# Designing a minibinder for a freshwater metagenome protein

A tryptophan, set in a helix among charged neighbors, is the most distinctive residue of this site. It belongs to the target, an unannotated protein from a freshwater metagenome, of which the sequence below may be one domain. All structures and binding effects described here came from computation rather than experiment.

Target: MPLDDPSSDRDLVGRAPHDPEAFAVLYRRYVHRVRAFAVRRCGNTTVADDITAIVFERAWRNLPGLEVPDQGVGPWLFRIASNELASHFRKTARGRRARERIESTPPPRVPDPADITVERADRAAVHKALNRLNPRHQEVISLRYLAGLSPQETAEIMGITPSVVAAVLHRALNALQQVINRQRVDGHNGPQYE

Starting minibinder, 91 residues: MKKEKLERKLLRKFFKALLKVDVLPPPGDDEPLDAAAKVGEKFFKAMQKLQKIDEDDDEDAEKADLEDILKVLEKMEKIAEKFKEKKEEEE

The two are predicted to dock like this:
Amino acid sequence: MPLDDPSSDRDLVGRAPHDPEAFAVLYRRYVHRVRAFAVRRCGNTTVADDITAIVFERAWRNLPGLEVPDQGVGPWLFRIASNELASHFRKTARGRRARERIESTPPPRVPDPADITVERADRAAVHKALNRLNPRHQEVISLRYLAGLSPQETAEIMGITPSVVAAVLHRALNALQQVINRQRVDGHNGPQYE
Amino acid sequence: MKKEKLERKLLRKFFKALLKVDVLPPPGDDEPLDAAAKVGEKFFKAMQKLQKIDEDDDEDAEKADLEDILKVLEKMEKIAEKFKEKKEEEE
């Protein structure tokens, strides 16, 4: 009798070159998470759909011979997505010149990750603010909170330790808050001393 | 080299079309995925045939395989459009 989950990522990866249904299972397992990650990071569903398609195109082409880690292929798929999003932002920034300055002013308290809202208007503001951060800060925030990966999974993708993930994340959240505060001041001429 | 770039483009078009089928009707059922699986199997087989044309310069066979792949992509897009129309009517 079957003993283990026959649809483990490792089993599916081994079968996928010869069995389209095995790849379909991997696709269904991850496609919604990958798309949600891309939508949240870029704020544009057309771009997010393009990025998601690229992720699974690369997955299809690179699965043969892939050594699957114990956590499965999820972190690898999110690495592809993160890289493609960064490349996309570099291309659009080259056309618009909006992207290279993150001012290093020390911010006050970092907001709790839950304070990064999920509403659509606030997602656009977070996306705009996220794009002003340096690439390392963008990546750690995106993996931890937009993709929902654990510190260990994030560390593996970024090639650092989980304790370094925590330190980078703390600095990244401080930087994000500072950018968001600047955007609110620029959009409002209200009371400044609260 | 040229085939590799074409394969990437076709795969990206396929997964973009598949994503529309998977996202637009979010009913938590398998019907859209079952339709997409049938089209996906035909797509996968056509892509394998295209990759195996490593013999030189059979442009007519390559064009015929490409036409088959494009028809499969059109079929996937029509499936996605059918579910989009169905969703809009329910609103």

Each variant was built on, and compared with, the best design so far, called the reference. All mutations were in the binder, and target residues are identified as such.

(1) With G40→A/Q48→R, both in helix 2, predicted binding improved over the starting design, which had no reliable placement on the target. R48 hydrogen-bonded to the backbone of target P17. A40 made no lasting contact, though alanine favors a helix more than glycine does. Either could have helped, and the pair became the reference.

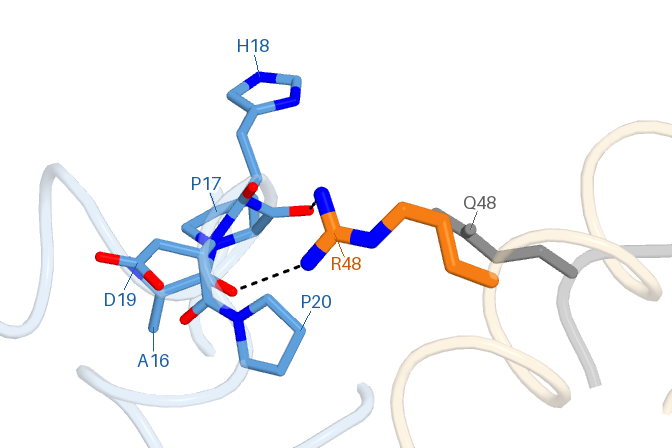
Q48→R beside target A16 through P20, with the old side chain gray, the new one orange and target residues blue. Only one of the repeated predictions is pictured each time, with dashes for its possible hydrogen bonds; some don't hold up in repeat predictions, and the text doesn't count them.

(2) The predicted outcome of L11→I/K45→V was a large loss of engagement, and the reference stayed. L11, in helix 1, had rested against target E57, W60 and R61, while K45, in helix 2, only grazed target P20. The variant could not be placed reliably. Both replacements branch near the backbone, which may have hurt helix stability or fit.

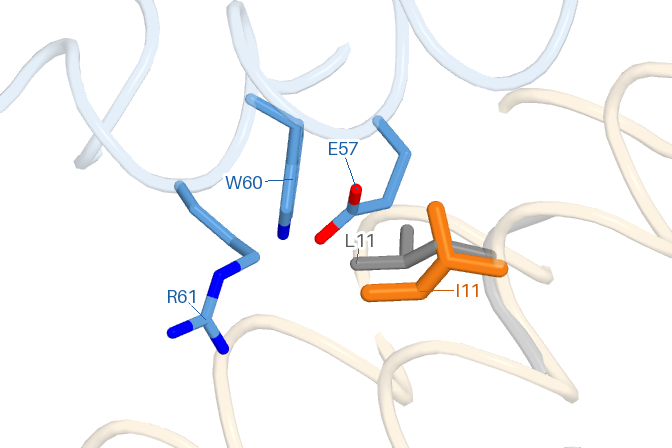
L11→I with target E57, W60 and R61.

(3) R8→Y/L11→R seemed to strongly disfavor the modelled complex and was discarded. No dependable arrangement emerged. R8, in helix 1, had lain against target E57, close to the like charge of target R61. Tyrosine removed that charge, but R11 introduced another in place of a hydrophobic contact near target R61, a plausible source of trouble.

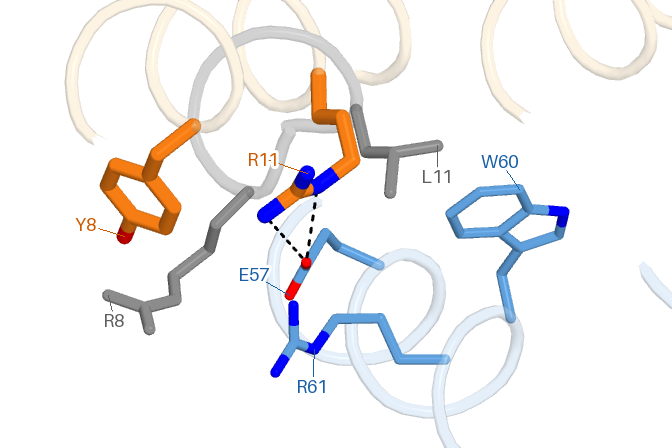
R8→Y/L11→R with target E57, W60 and R61.

(4) For E4→D, in helix 1, predicted affinity held about steady. E4 had made no consistent contact, whereas D4 formed a salt bridge with target R61. Exposed ion pairs compete with water, which may explain the lack of benefit. E4 was retained.

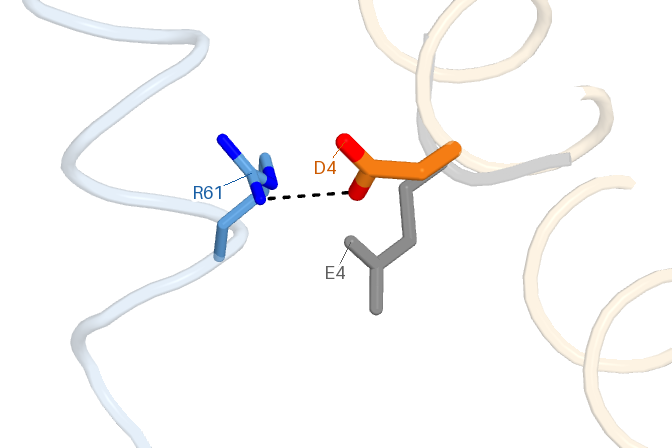
E4→D with target R61.

(5) With D22→H/E41→I, predicted binding improved, and both were carried forward. At the end of helix 1, D22 had only brushed target Y27 and H32; H22 lay against the tyrosine and hydrogen-bonded through its backbone to target H32. In helix 2, I41 replaced an acid near target E21 and settled against target P20 and E21. Better packing and less repulsion were both possible causes.

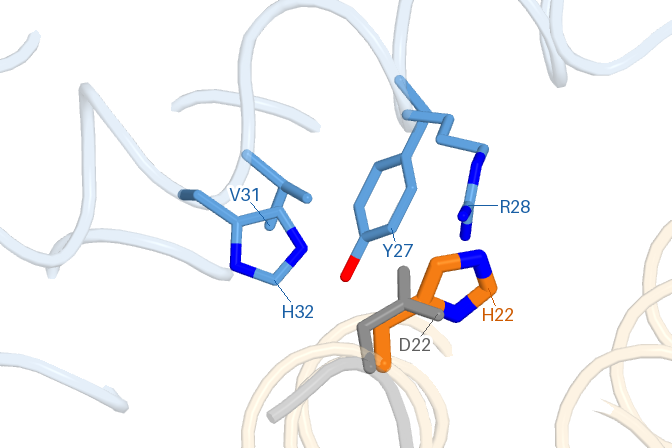
D22→H with target Y27, R28, V31 and H32.

(6) The computed result of L19→M/V23→A, in helix 1, was a steep loss, so neither was kept. L19 had nestled against target R35, D49 and T52, its backbone hydrogen-bonded to target Y27, and V23 had also touched target R35. With a more flexible side chain at 19 and a smaller one at 23, no convincing complex formed.

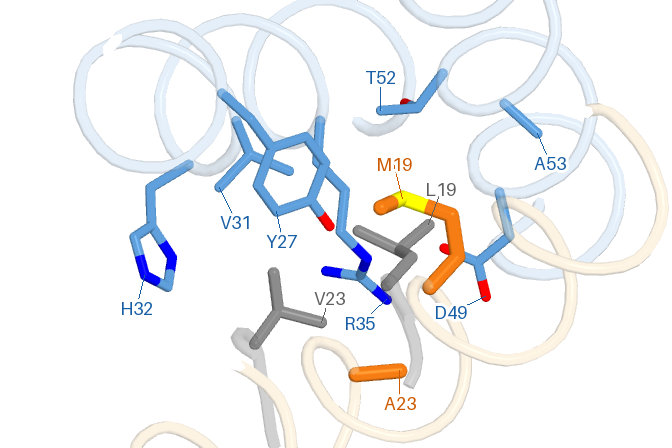
L19→M/V23→A among target residues including Y27, R35, D49 and T52.

(7) L19→A appeared to strongly disfavor the predicted complex and was dropped. Again the binder had no trustworthy position, and here one mutation sufficed. Alanine can make the same backbone hydrogen bond, so the loss probably reflected the missing leucine bulk against target R35, D49 and T52.

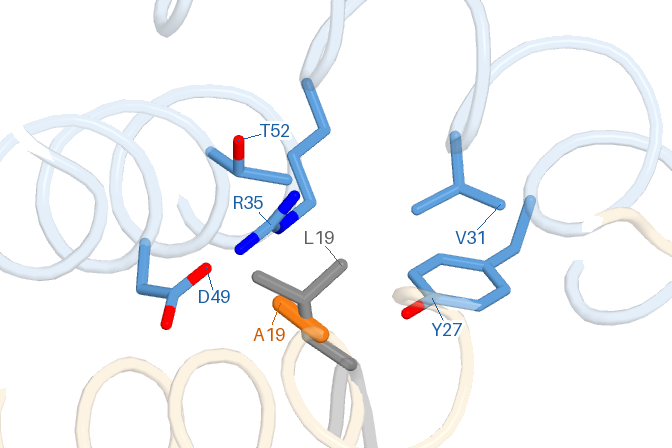
L19→A with target Y27, V31, R35, D49 and T52.

(8) For L19→Q/V23→F, predicted affinity declined sharply, and the reference stood. The model could not settle on a complex. Polar glutamine may have been a poor substitute for leucine, or phenylalanine too bulky beside target R35. All the replacements at 19 were consistent with a need for leucine's shape and hydrophobicity.

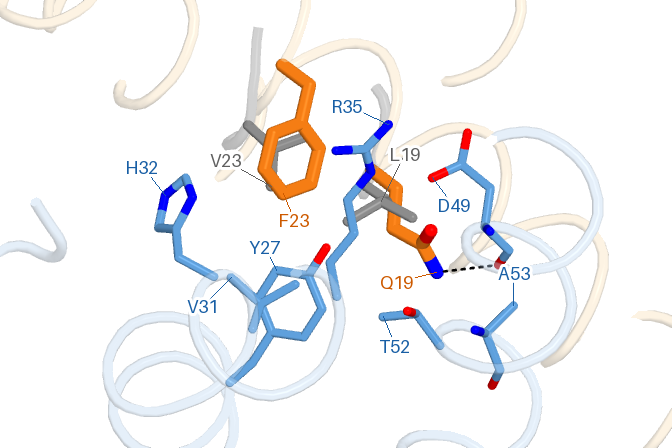
L19→Q/V23→F among target residues including Y27, R35, D49 and T52.

(9) With I41→E/R48→M, modelled binding deteriorated, and both were set aside. E41 still touched target P20 but restored a negative charge near target E21. M48 contacted target P20 and W60, yet could not make arginine's hydrogen bond to the target P17 backbone. Binder F15 also lost contact with target W60. The individual costs could not be separated.

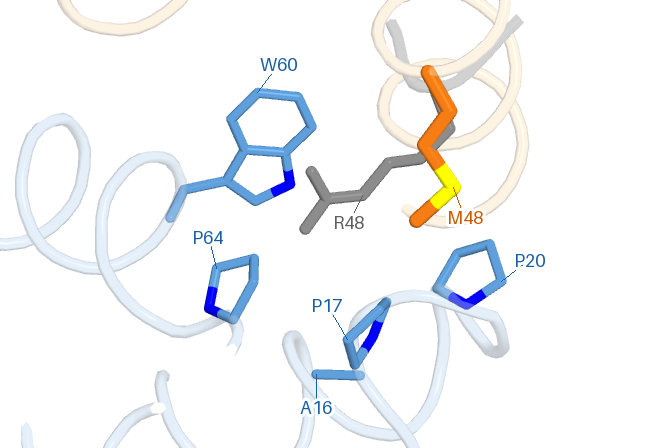
R48→M with target A16, P17, P20, W60 and P64.

(10) The predicted outcome of R12→E/L18→F, in helix 1, was a large loss, leaving the reference unchanged. R12 had lain along target I54 and formed a salt bridge with target E57, despite nearby target R58; L18 had touched target Y27. The variant had no reliable placement. Charge reversal opposite target E57 was a likely culprit, though the larger F18 could have contributed.

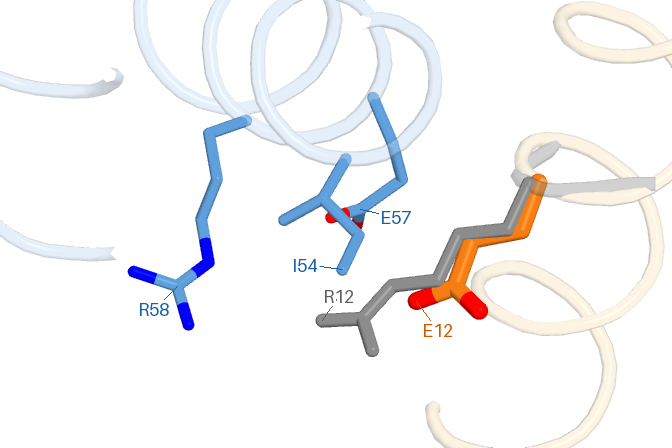
R12→E with target I54, E57 and R58.

(11) L11→T/F15→M seemed to strongly disfavor the computed complex and was not adopted. F15, in helix 1, had sat among target F23, Y27, A53, F56, E57 and W60, a largely aromatic pocket well suited to a flat ring. With that ring gone and a smaller, polar residue at 11, no credible arrangement remained. Either change might have been enough.

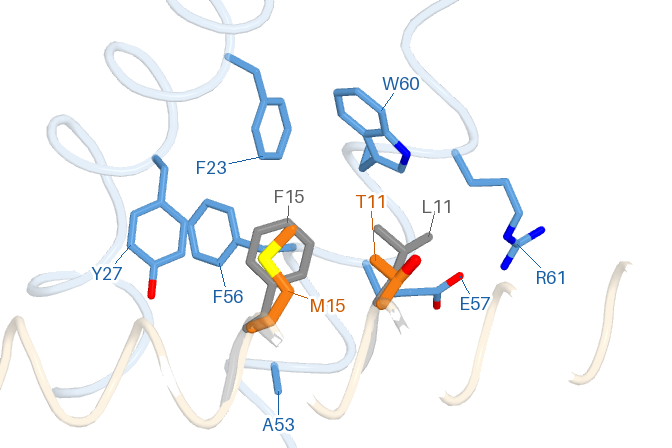
L11→T/F15→M with target residues including F23, Y27, F56 and W60.

(12) For V23→L, predicted affinity improved, giving a new reference. Like valine, leucine leaned on target R35. Its longer reach may have covered the arginine's nonpolar stem better, and it is more comfortable in a helix. The contacts alone did not explain the gain, particularly as binder R48 lost its hydrogen bond to target P17.

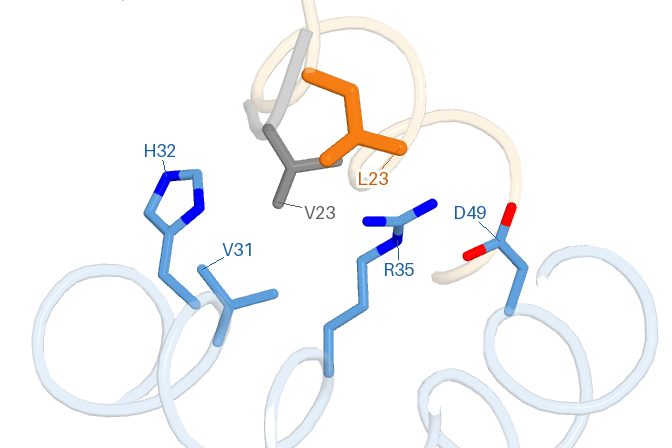
V23→L with target V31, H32, R35 and D49.

(13) With L33→K/F44→R, in helix 2, predicted binding deteriorated badly, and the pair was discarded. L33 had touched target R28; K33 had no stable partner. F44 had fitted among target P20, F23, A24 and W60, whereas R44 kept only target P20 and gained a salt bridge to target E21. The binder shifted, and its I41 and K45 lost their contacts. The new ion pair apparently could not offset the lost packing.

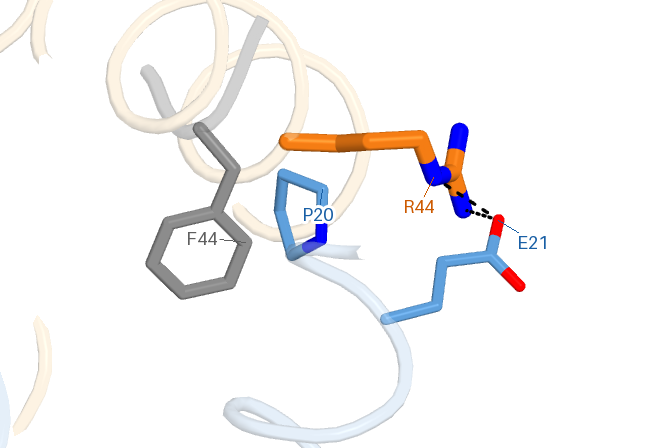
F44→R with target P20 and E21, the old binder superimposed on the new pose.

(14) The computed outcome of H22→T/I41→E was essentially no change, so the reference stayed. H22, by then resting on target Y27, R28 and V31, gave way to a threonine hydrogen-bonded to target Y27. E41 touched target P20 but no longer target E21. Binder R48 regained its bond to target P17, while binder F44 and K45 lost touch with target A24 and P20, respectively. Gains and losses may have cancelled, and I41 did not appear essential.

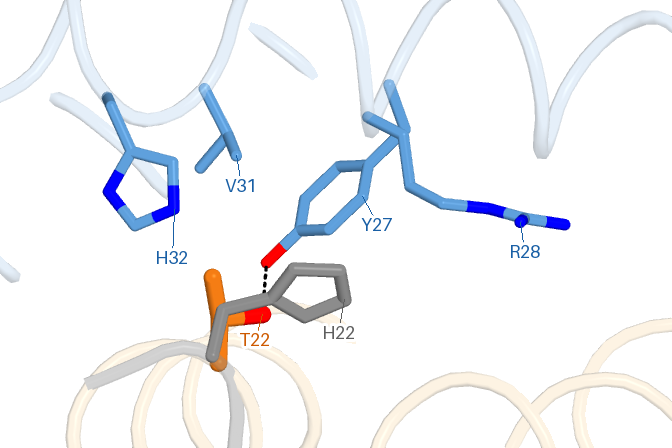
H22→T with target Y27, R28, V31 and H32.

(15) F44→Y appeared to disfavor the modelled complex, and F44 was retained. Tyrosine kept target P20, F23 and W60 and hydrogen-bonded to the target A16 backbone, but lost target A24. Binder I41 also parted from target E21. Accommodating the hydroxyl may have nudged the ring out of its best position.

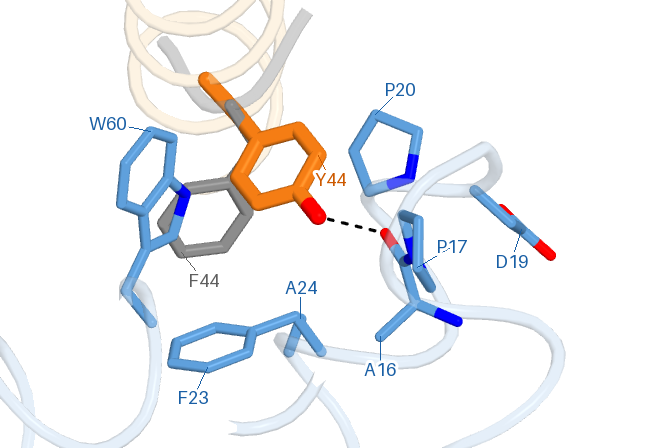
F44→Y with target residues including A16, P20, F23, A24 and W60.

(16) For R8→K/L18→E, predicted affinity improved, and both were kept. K8, like R8, lay against target E57 and R61, still near the latter's positive charge. E18, like L18, touched target Y27. These unchanged contacts left the gain unexplained, and neither mutation could be credited alone.

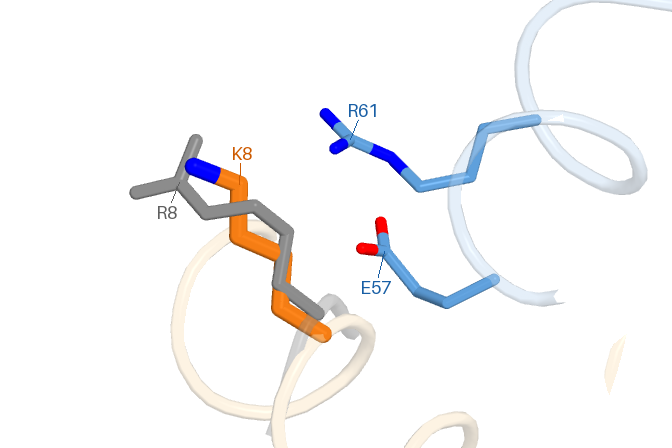
R8→K with target E57 and R61.

That last variant was the best overall, with a confidently modelled interface and far better predicted binding than the start. It carried R8→K/L18→E/D22→H/V23→L/G40→A/E41→I/Q48→R.

Final design: MKKEKLEKKLLRKFFKAELKVHLLPPPGDDEPLDAAAKVAIKFFKAMRKLQKIDEDDDEDAEKADLEDILKVLEKMEKIAEKFKEKKEEEE

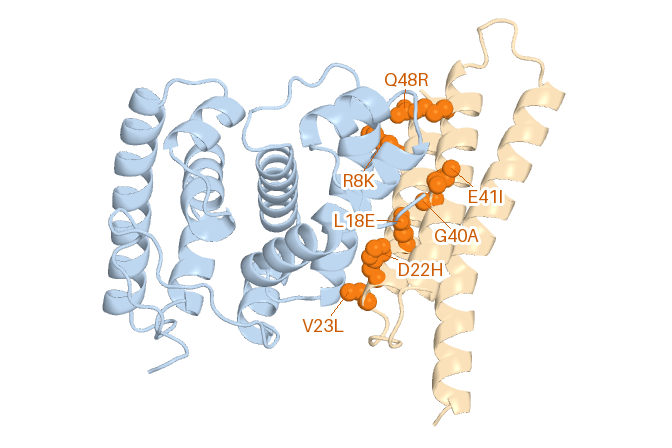
The final complex, with the target pale blue, the binder pale orange and side chains differing from the start as orange spheres.

For this target, the predictions favor a hydrophobic core contributed by both binder helices. Single mutations gave the clearest support for leucine at 19, against target R35, D49 and T52; leucine at 23, on target R35; and phenylalanine at 44, among target P20, F23, A24 and W60. Paired mutations also suggested keeping F15 in the aromatic pocket and L11 against target W60.

Around that core, the favored design placed R12 opposite target E57, K16 in a salt bridge with target D50, and R48 on the backbone of target A16 and P17. Positions 4, 8, 18, 22 and 41 seemed more accommodating. The predictions argue against shrinking the core side chains or making them polar, and probably against an acid at 12. They also discourage trading close nonpolar packing for an extra hydrogen bond or salt bridge.